# Shaping a minibinder for a nuclear transport factor 2 family protein

The target, a nuclear transport factor 2 family protein from Glaciibacter flavus: MATGSDTTGGTTGDDTTGATSAEEIARAFSSHRFEAALSHFADDVIWTLVGASDPVVGRDAVRTVCASTAKDLANATTEFQRFRTVVGEDSVAVDSLARYTDPSGKVSVVASCDIYDFAEGLVTEIVSYTVEVFE

The starting binder, 64 residues long: MEGLSERELLRILQEVHLADPEQREEIYRRLGEKYGVSAEEVREFLSDAKKEFGFRYMFVQVPQ

The target site offers a hydrophobic patch around L49, V56 and V65, a helix bearing T69, D72 and L73, and strands carrying Y100 and T130 to E132. The binder meets it with its first and third helices and a tail loop.

Every structure and binding effect here is computed, not measured. Each round alters the template, the best design so far. Positions and unlabelled residues are the binder's.

## The tail and its neighbouring helices

Problem 1. The changes are L to F at position 18, E to D at position 52 and Q to W at position 61. L18 rests on target L49 and V65, the E52 backbone hydrogen-bonds to target K106, and Q61 bonds to the target backbone at V50 and T130. Is binding impaired?

Solution. No, predicted binding is preserved, and the template stays. F18 adds target V56, D52 keeps the backbone bond, and W61 lies against target V110 and T130 to E132. Extra packing may offset lost hydrogen bonds.

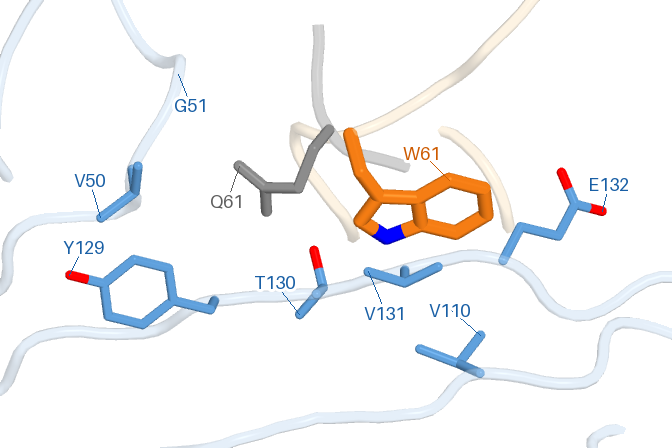
Q to W at position 61 near target T130 to E132, with the old side chain gray, the new one orange and target residues blue. Throughout, dashed lines are the polar contacts of just the one model drawn; the text counts only contacts that most of the models share.

Problem 2. This round makes R to V at position 56, M to R at position 58 and Q to E at position 61. R56 forms a salt bridge with target E132, M58 contacts target T69, D72 and L73, and Q61 bonds to the target backbone. Does this favour binding or disfavour it?

Solution. It disfavours predicted binding and is dropped. No reliable pose emerges, so removing a salt bridge and putting charge beside target L73 are only possible causes.

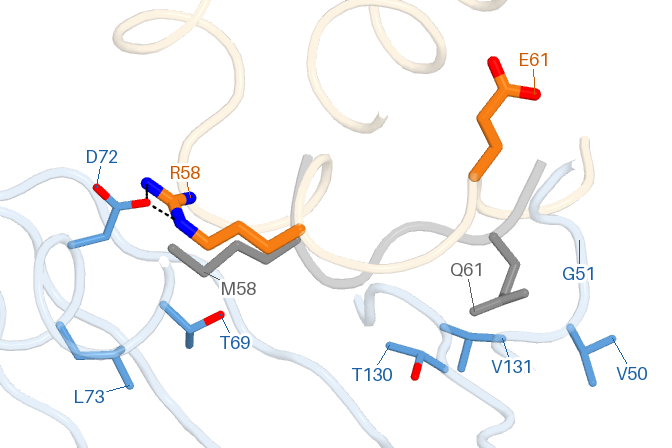
Q to E at position 61 and M to R at position 58, with target V50, D72, L73 and T130.

Problem 3. M58 lies against target T69, D72 and L73. Does M to L at position 58 strengthen binding?

Solution. No, modelled binding stays about the same, and the template stands. Leucine retains only target L73, suggesting that this hydrophobic contact suffices.

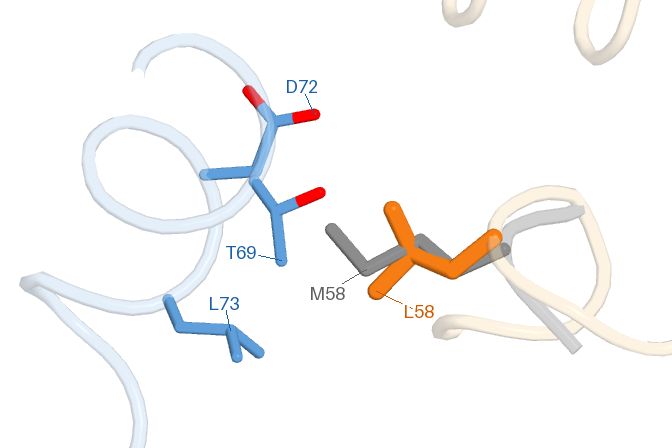
M to L at position 58 beside target T69, D72 and L73.

Problem 4. H17 hydrogen-bonds to target S68 and T69, and M58 leans on the same target helix. Can you tell if H to Y at position 17, with M to R at position 58, compromises binding?

Solution. Yes, predicted binding is compromised, and neither is kept. The pose is too uncertain to read. Arginine at 58, shared with round 2, is a suspect, though neither round isolates it.

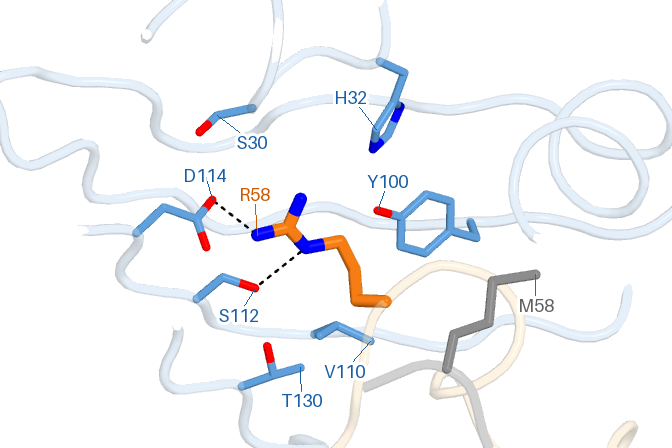
M to R at position 58, drawn with target residues including Y100, V110 and T130.

## The target's S53 loop and strands

Problem 5. E15 has no steady partner, while Q61 bonds to the target backbone at V50 and T130. Is binding lower or higher after E to D at position 15 and Q to A at position 61?

Solution. Higher, by prediction, and this becomes the template. D15 hydrogen-bonds to both the side chain and backbone of target S53, while A61 only grazes target T130. The shorter acid may place its carboxylate better, although the two changes are not separated.

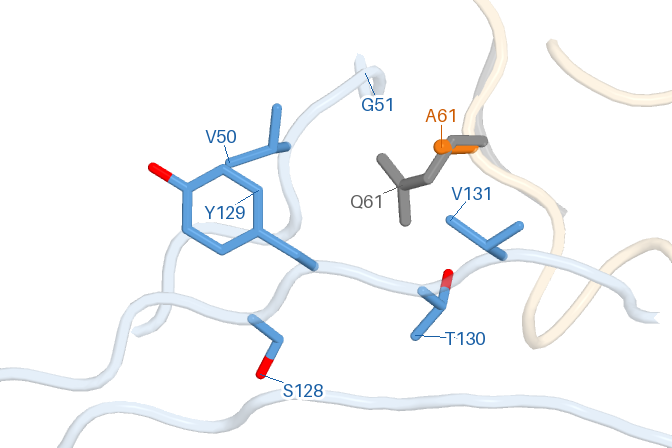
Q to A at position 61 near target V50 and T130.

Problem 6. The changes are F to I at position 55 and M to L at position 58. F55 spans target D72, L73, A76, Y100 and D102, and M58 touches target T69 and L73. For binding, is this an improvement or a regression?

Solution. A predicted improvement, and both are carried forward. I55 keeps just target Y100, and L58 holds target T69 and L73. Contacts shrink overall, so they do not explain the gain.

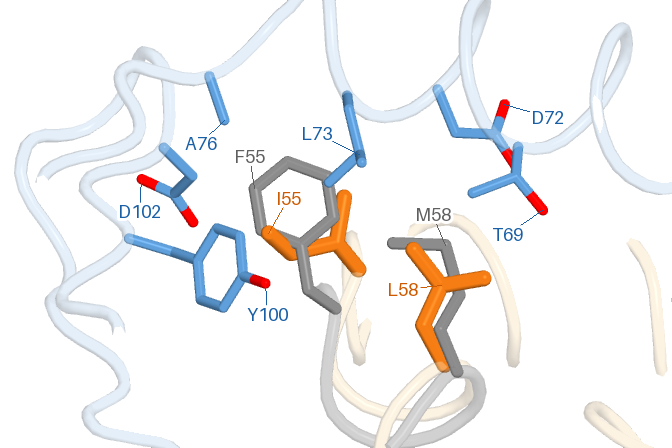
F to I at position 55 and M to L at position 58, with target T69, L73 and Y100.

Problem 7. S47 has no lasting contact, and A61 brushes target T130. Is binding impaired by S to K at position 47 and A to T at position 61?

Solution. No, computed binding is preserved, and the template is unchanged. K47 finds no partner. T61 bonds to the backbone of target T130, perhaps only repaying the cost of shedding water.

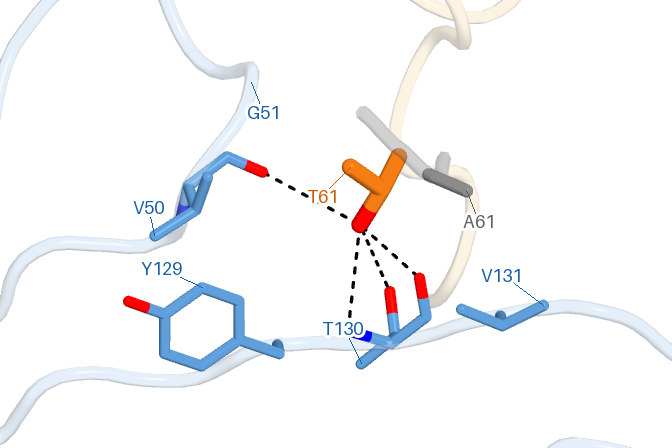
A to T at position 61 near target T130 and V131.

Problem 8. D15 sits against target S53 and hydrogen-bonds to it. Does D to S at position 15 favour binding or disfavour it?

Solution. It disfavours modelled binding, so D15 stays. Serine scarcely reaches target S53, and a new bond from R11 to the backbone of target G51 does not compensate. Aspartate's reach and hydrogen-bond acceptors seem to suit this loop.

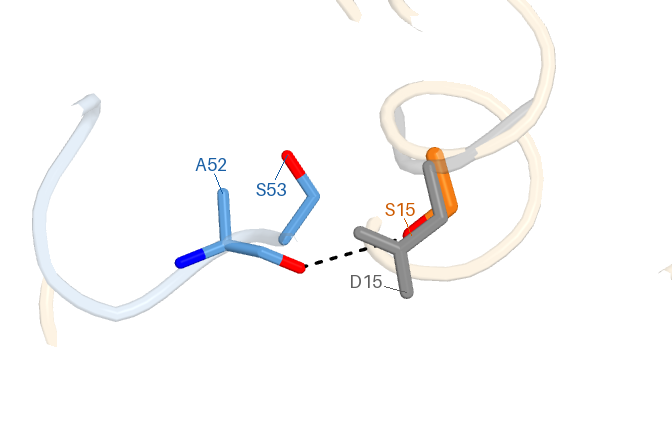
D to S at position 15 beside target A52 and S53.

Problem 9. This round makes D to T at position 20, A to T at position 61 and V to N at position 62. D20 lacks a steady contact, A61 grazes target T130, and V62 skims target G51 and T130. Does this strengthen binding?

Solution. Yes, predicted binding strengthens, and all three enter the template. T20 and N62 have no stable partners in this model, and T61 only brushes target T130 and V131. Elsewhere, R11 settles against target G51 and bonds to its backbone. The benefit may be indirect, and no single change can claim it.

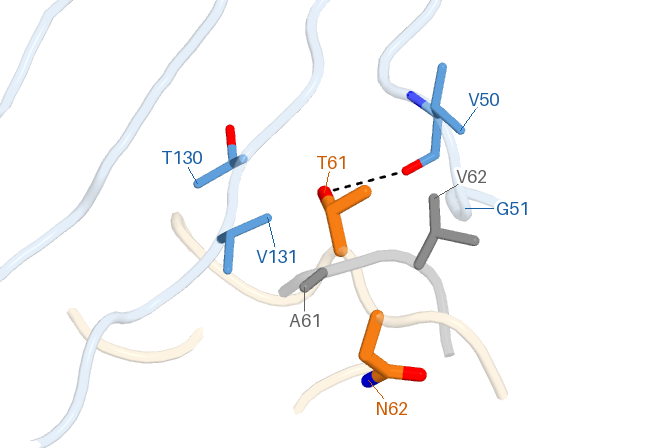
V to N at position 62 and A to T at position 61, with target V50, G51, T130 and V131.

## The patch around target L49

Problem 10. L18 rests on target L49 and V56, while T61 lightly touches target T130 and V131. Is binding lower or higher after L to V at position 18 and T to N at position 61?

Solution. Lower, in the prediction, so the template holds. V18 keeps both partners and N61 bonds to the backbone of target T130, but R11 no longer lies against target G51. Shorter valine may fill the patch less well, though either change could be responsible.

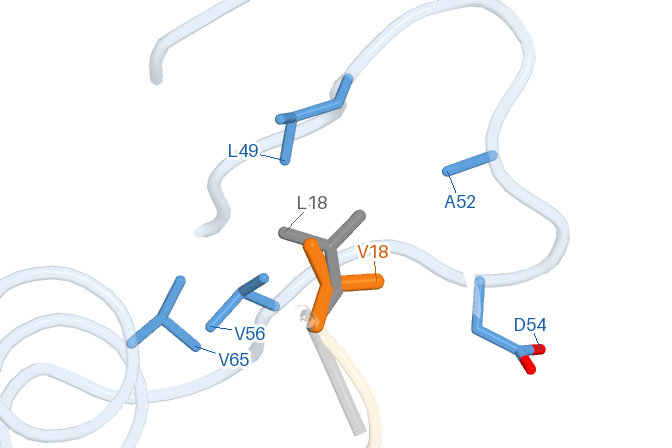
L to V at position 18 among target L49, V56 and V65.

Problem 11. L18 covers target L49 and V56. In terms of binding, is L to A at position 18 alone an improvement or a regression?

Solution. A large predicted regression, and leucine stays. Alanine makes only glancing contact with target L49, V56 and V65. Its methyl group is probably too small to bury this hydrophobic surface.

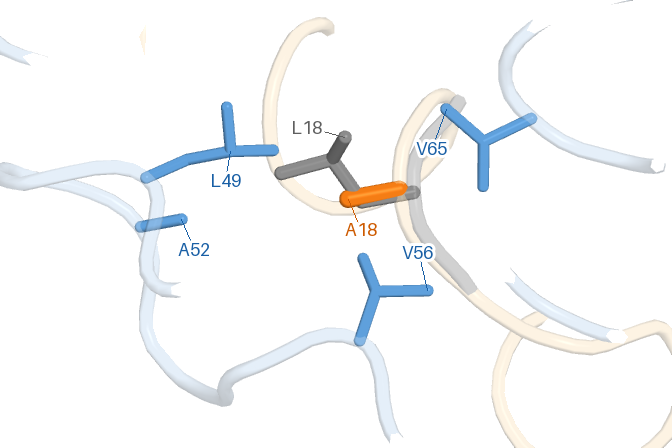
L to A at position 18 with target L49, A52, V56 and V65.

Problem 12. Here L to A at position 18 comes with I to V at position 55. L18 contacts target L49 and V56, and I55 now meets target D72 and Y100. Is binding impaired?

Solution. Yes, modelled binding is impaired, and both are discarded. A18 again hardly reaches the patch, while V55 retains target Y100. The loss is smaller than with alanine alone, possibly because contacts rearrange, including a restored bond from the E52 backbone to target K106.

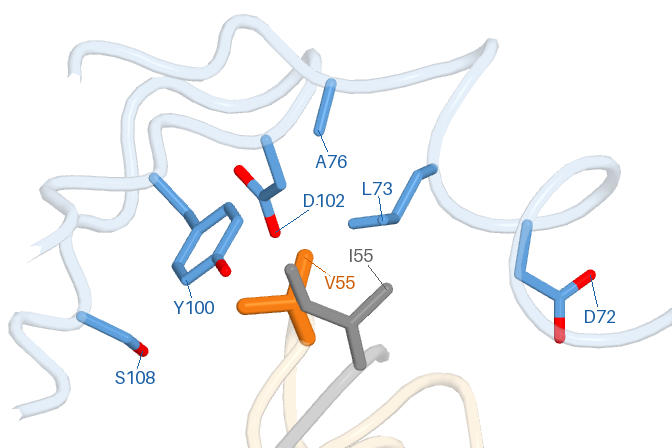
I to V at position 55 near target D72, Y100 and D102.

## The surface around target D72 and Y100

Problem 13. Y57 hydrogen-bonds to target D72. Does Y to N at position 57 favour binding or disfavour it?

Solution. It favours predicted binding and joins the template. N57 has no steady partner, I55 gains target L73, and L58 loses target T69. The tyrosine bond appears dispensable, and removing the ring may let the tail settle differently.

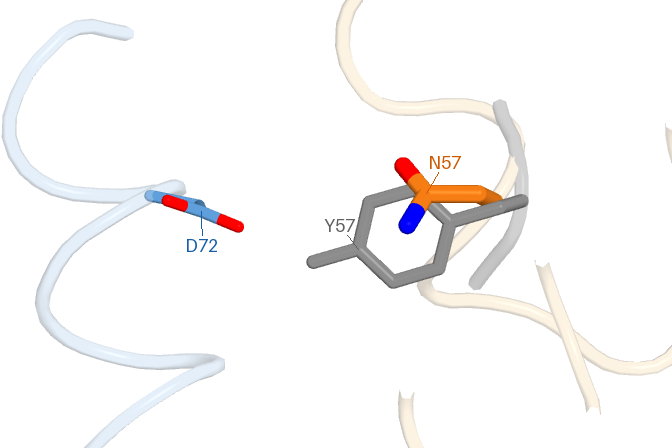
Y to N at position 57 with target D72.

Problem 14. Neither D48 nor N57 makes lasting contact with the target. Do D to A at position 48 and N to A at position 57 strengthen binding?

Solution. Yes, computed binding strengthens, and both are kept. Neither alanine engages the target, though I55 gains target D102. The contacts explain little. Alanine at 48 might steady the third helix, or losing a negative charge might help near this acidic site.

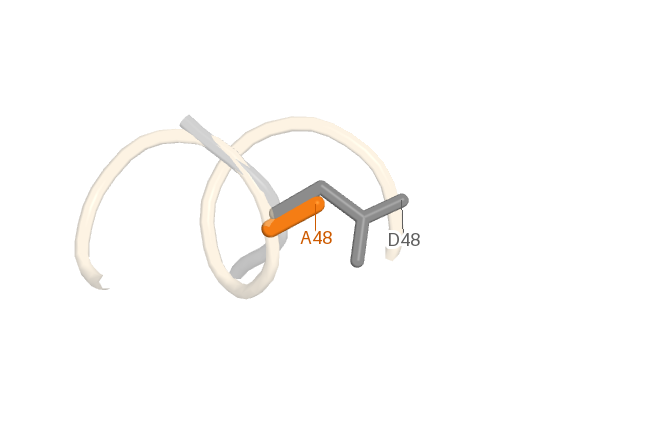
D to A at position 48, with no target residue close enough to draw.

Problem 15. I55 contacts target Y100 and D102, and F59 also leans on target Y100. Can you tell if I to Y at position 55, with F to L at position 59, compromises binding?

Solution. Yes, predicted binding is severely compromised, and the template stands. Y55 meets target D102 and S108, while L59 stays on target Y100. The binder shifts, and V60 leaves target L49, G51 and A52. A bulkier residue at 55, a lost ring at 59, or both may unseat the tail.

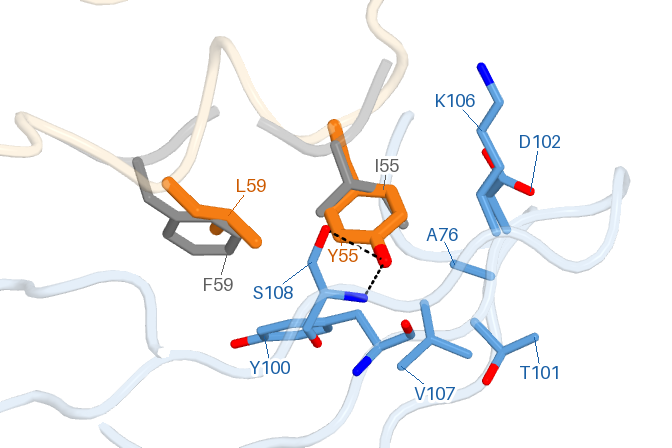
I to Y at position 55 and F to L at position 59, with target Y100, D102 and S108.

## The binder's first helix

Problem 16. D15 bonds to target S53, and L18 covers target L49 and V56. Is binding lower or higher after D to N at position 15 and L to N at position 18?

Solution. Far lower, as modelled, and neither is kept. N15 merely skims target A52 and S53, and N18 puts a polar amide against target L49 and V65. Lost hydrogen bonds and a poorer hydrophobic match probably both contribute.

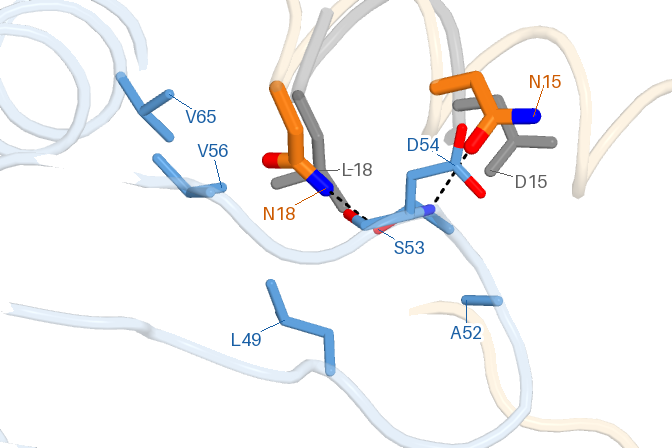
L to N at position 18 and D to N at position 15, with target L49, S53, V56 and V65.

## The whole interface

The best design is the template from round 14: MEGLSERELLRILQDVHLATPEQREEIYRRLGEKYGVSAEEVREFLSAAKKEFGIRALFVTNPQ

It carries D15, T20, A48, I55, A57, L58, T61 and N62. Its predicted binding is far better than the starting binder's, and its interface is modelled with confidence.

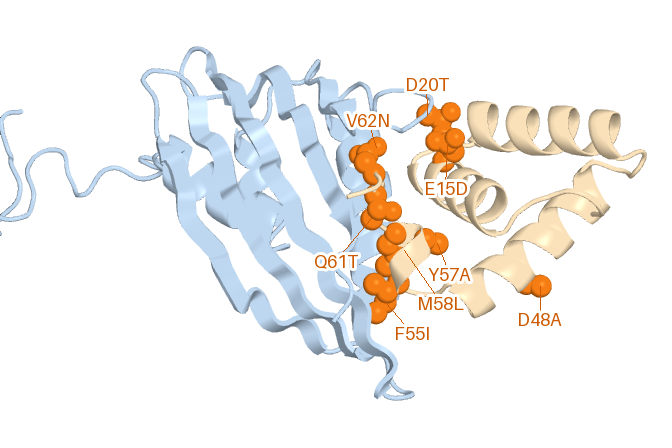
The final complex, with the target pale blue, the binder pale orange and side chains that differ from the start as orange spheres.

On the first helix, the predictions favour a large hydrophobic residue such as leucine at position 18, against target L49 and V56, and aspartate at position 15 for target S53. Single changes support both. In the final model, R11 and H17 add hydrogen bonds, while K50 and R56 form salt bridges with target D72 and E132, respectively.

In the tail, they favour a hydrophobic set: I55 and F59 on target Y100, L58 on target L73, and V60 on target L49. Position 57 does well with a small side chain, and position 61 accepts several kinds. In the final model, N62 and Q64 hydrogen-bond to the target backbone.

The predictions argue against alanine at 18 and serine at 15. With less certainty, because these came in combinations, they also discourage valine or asparagine at 18, asparagine at 15, arginine at 58, and tyrosine at 55 paired with leucine at 59.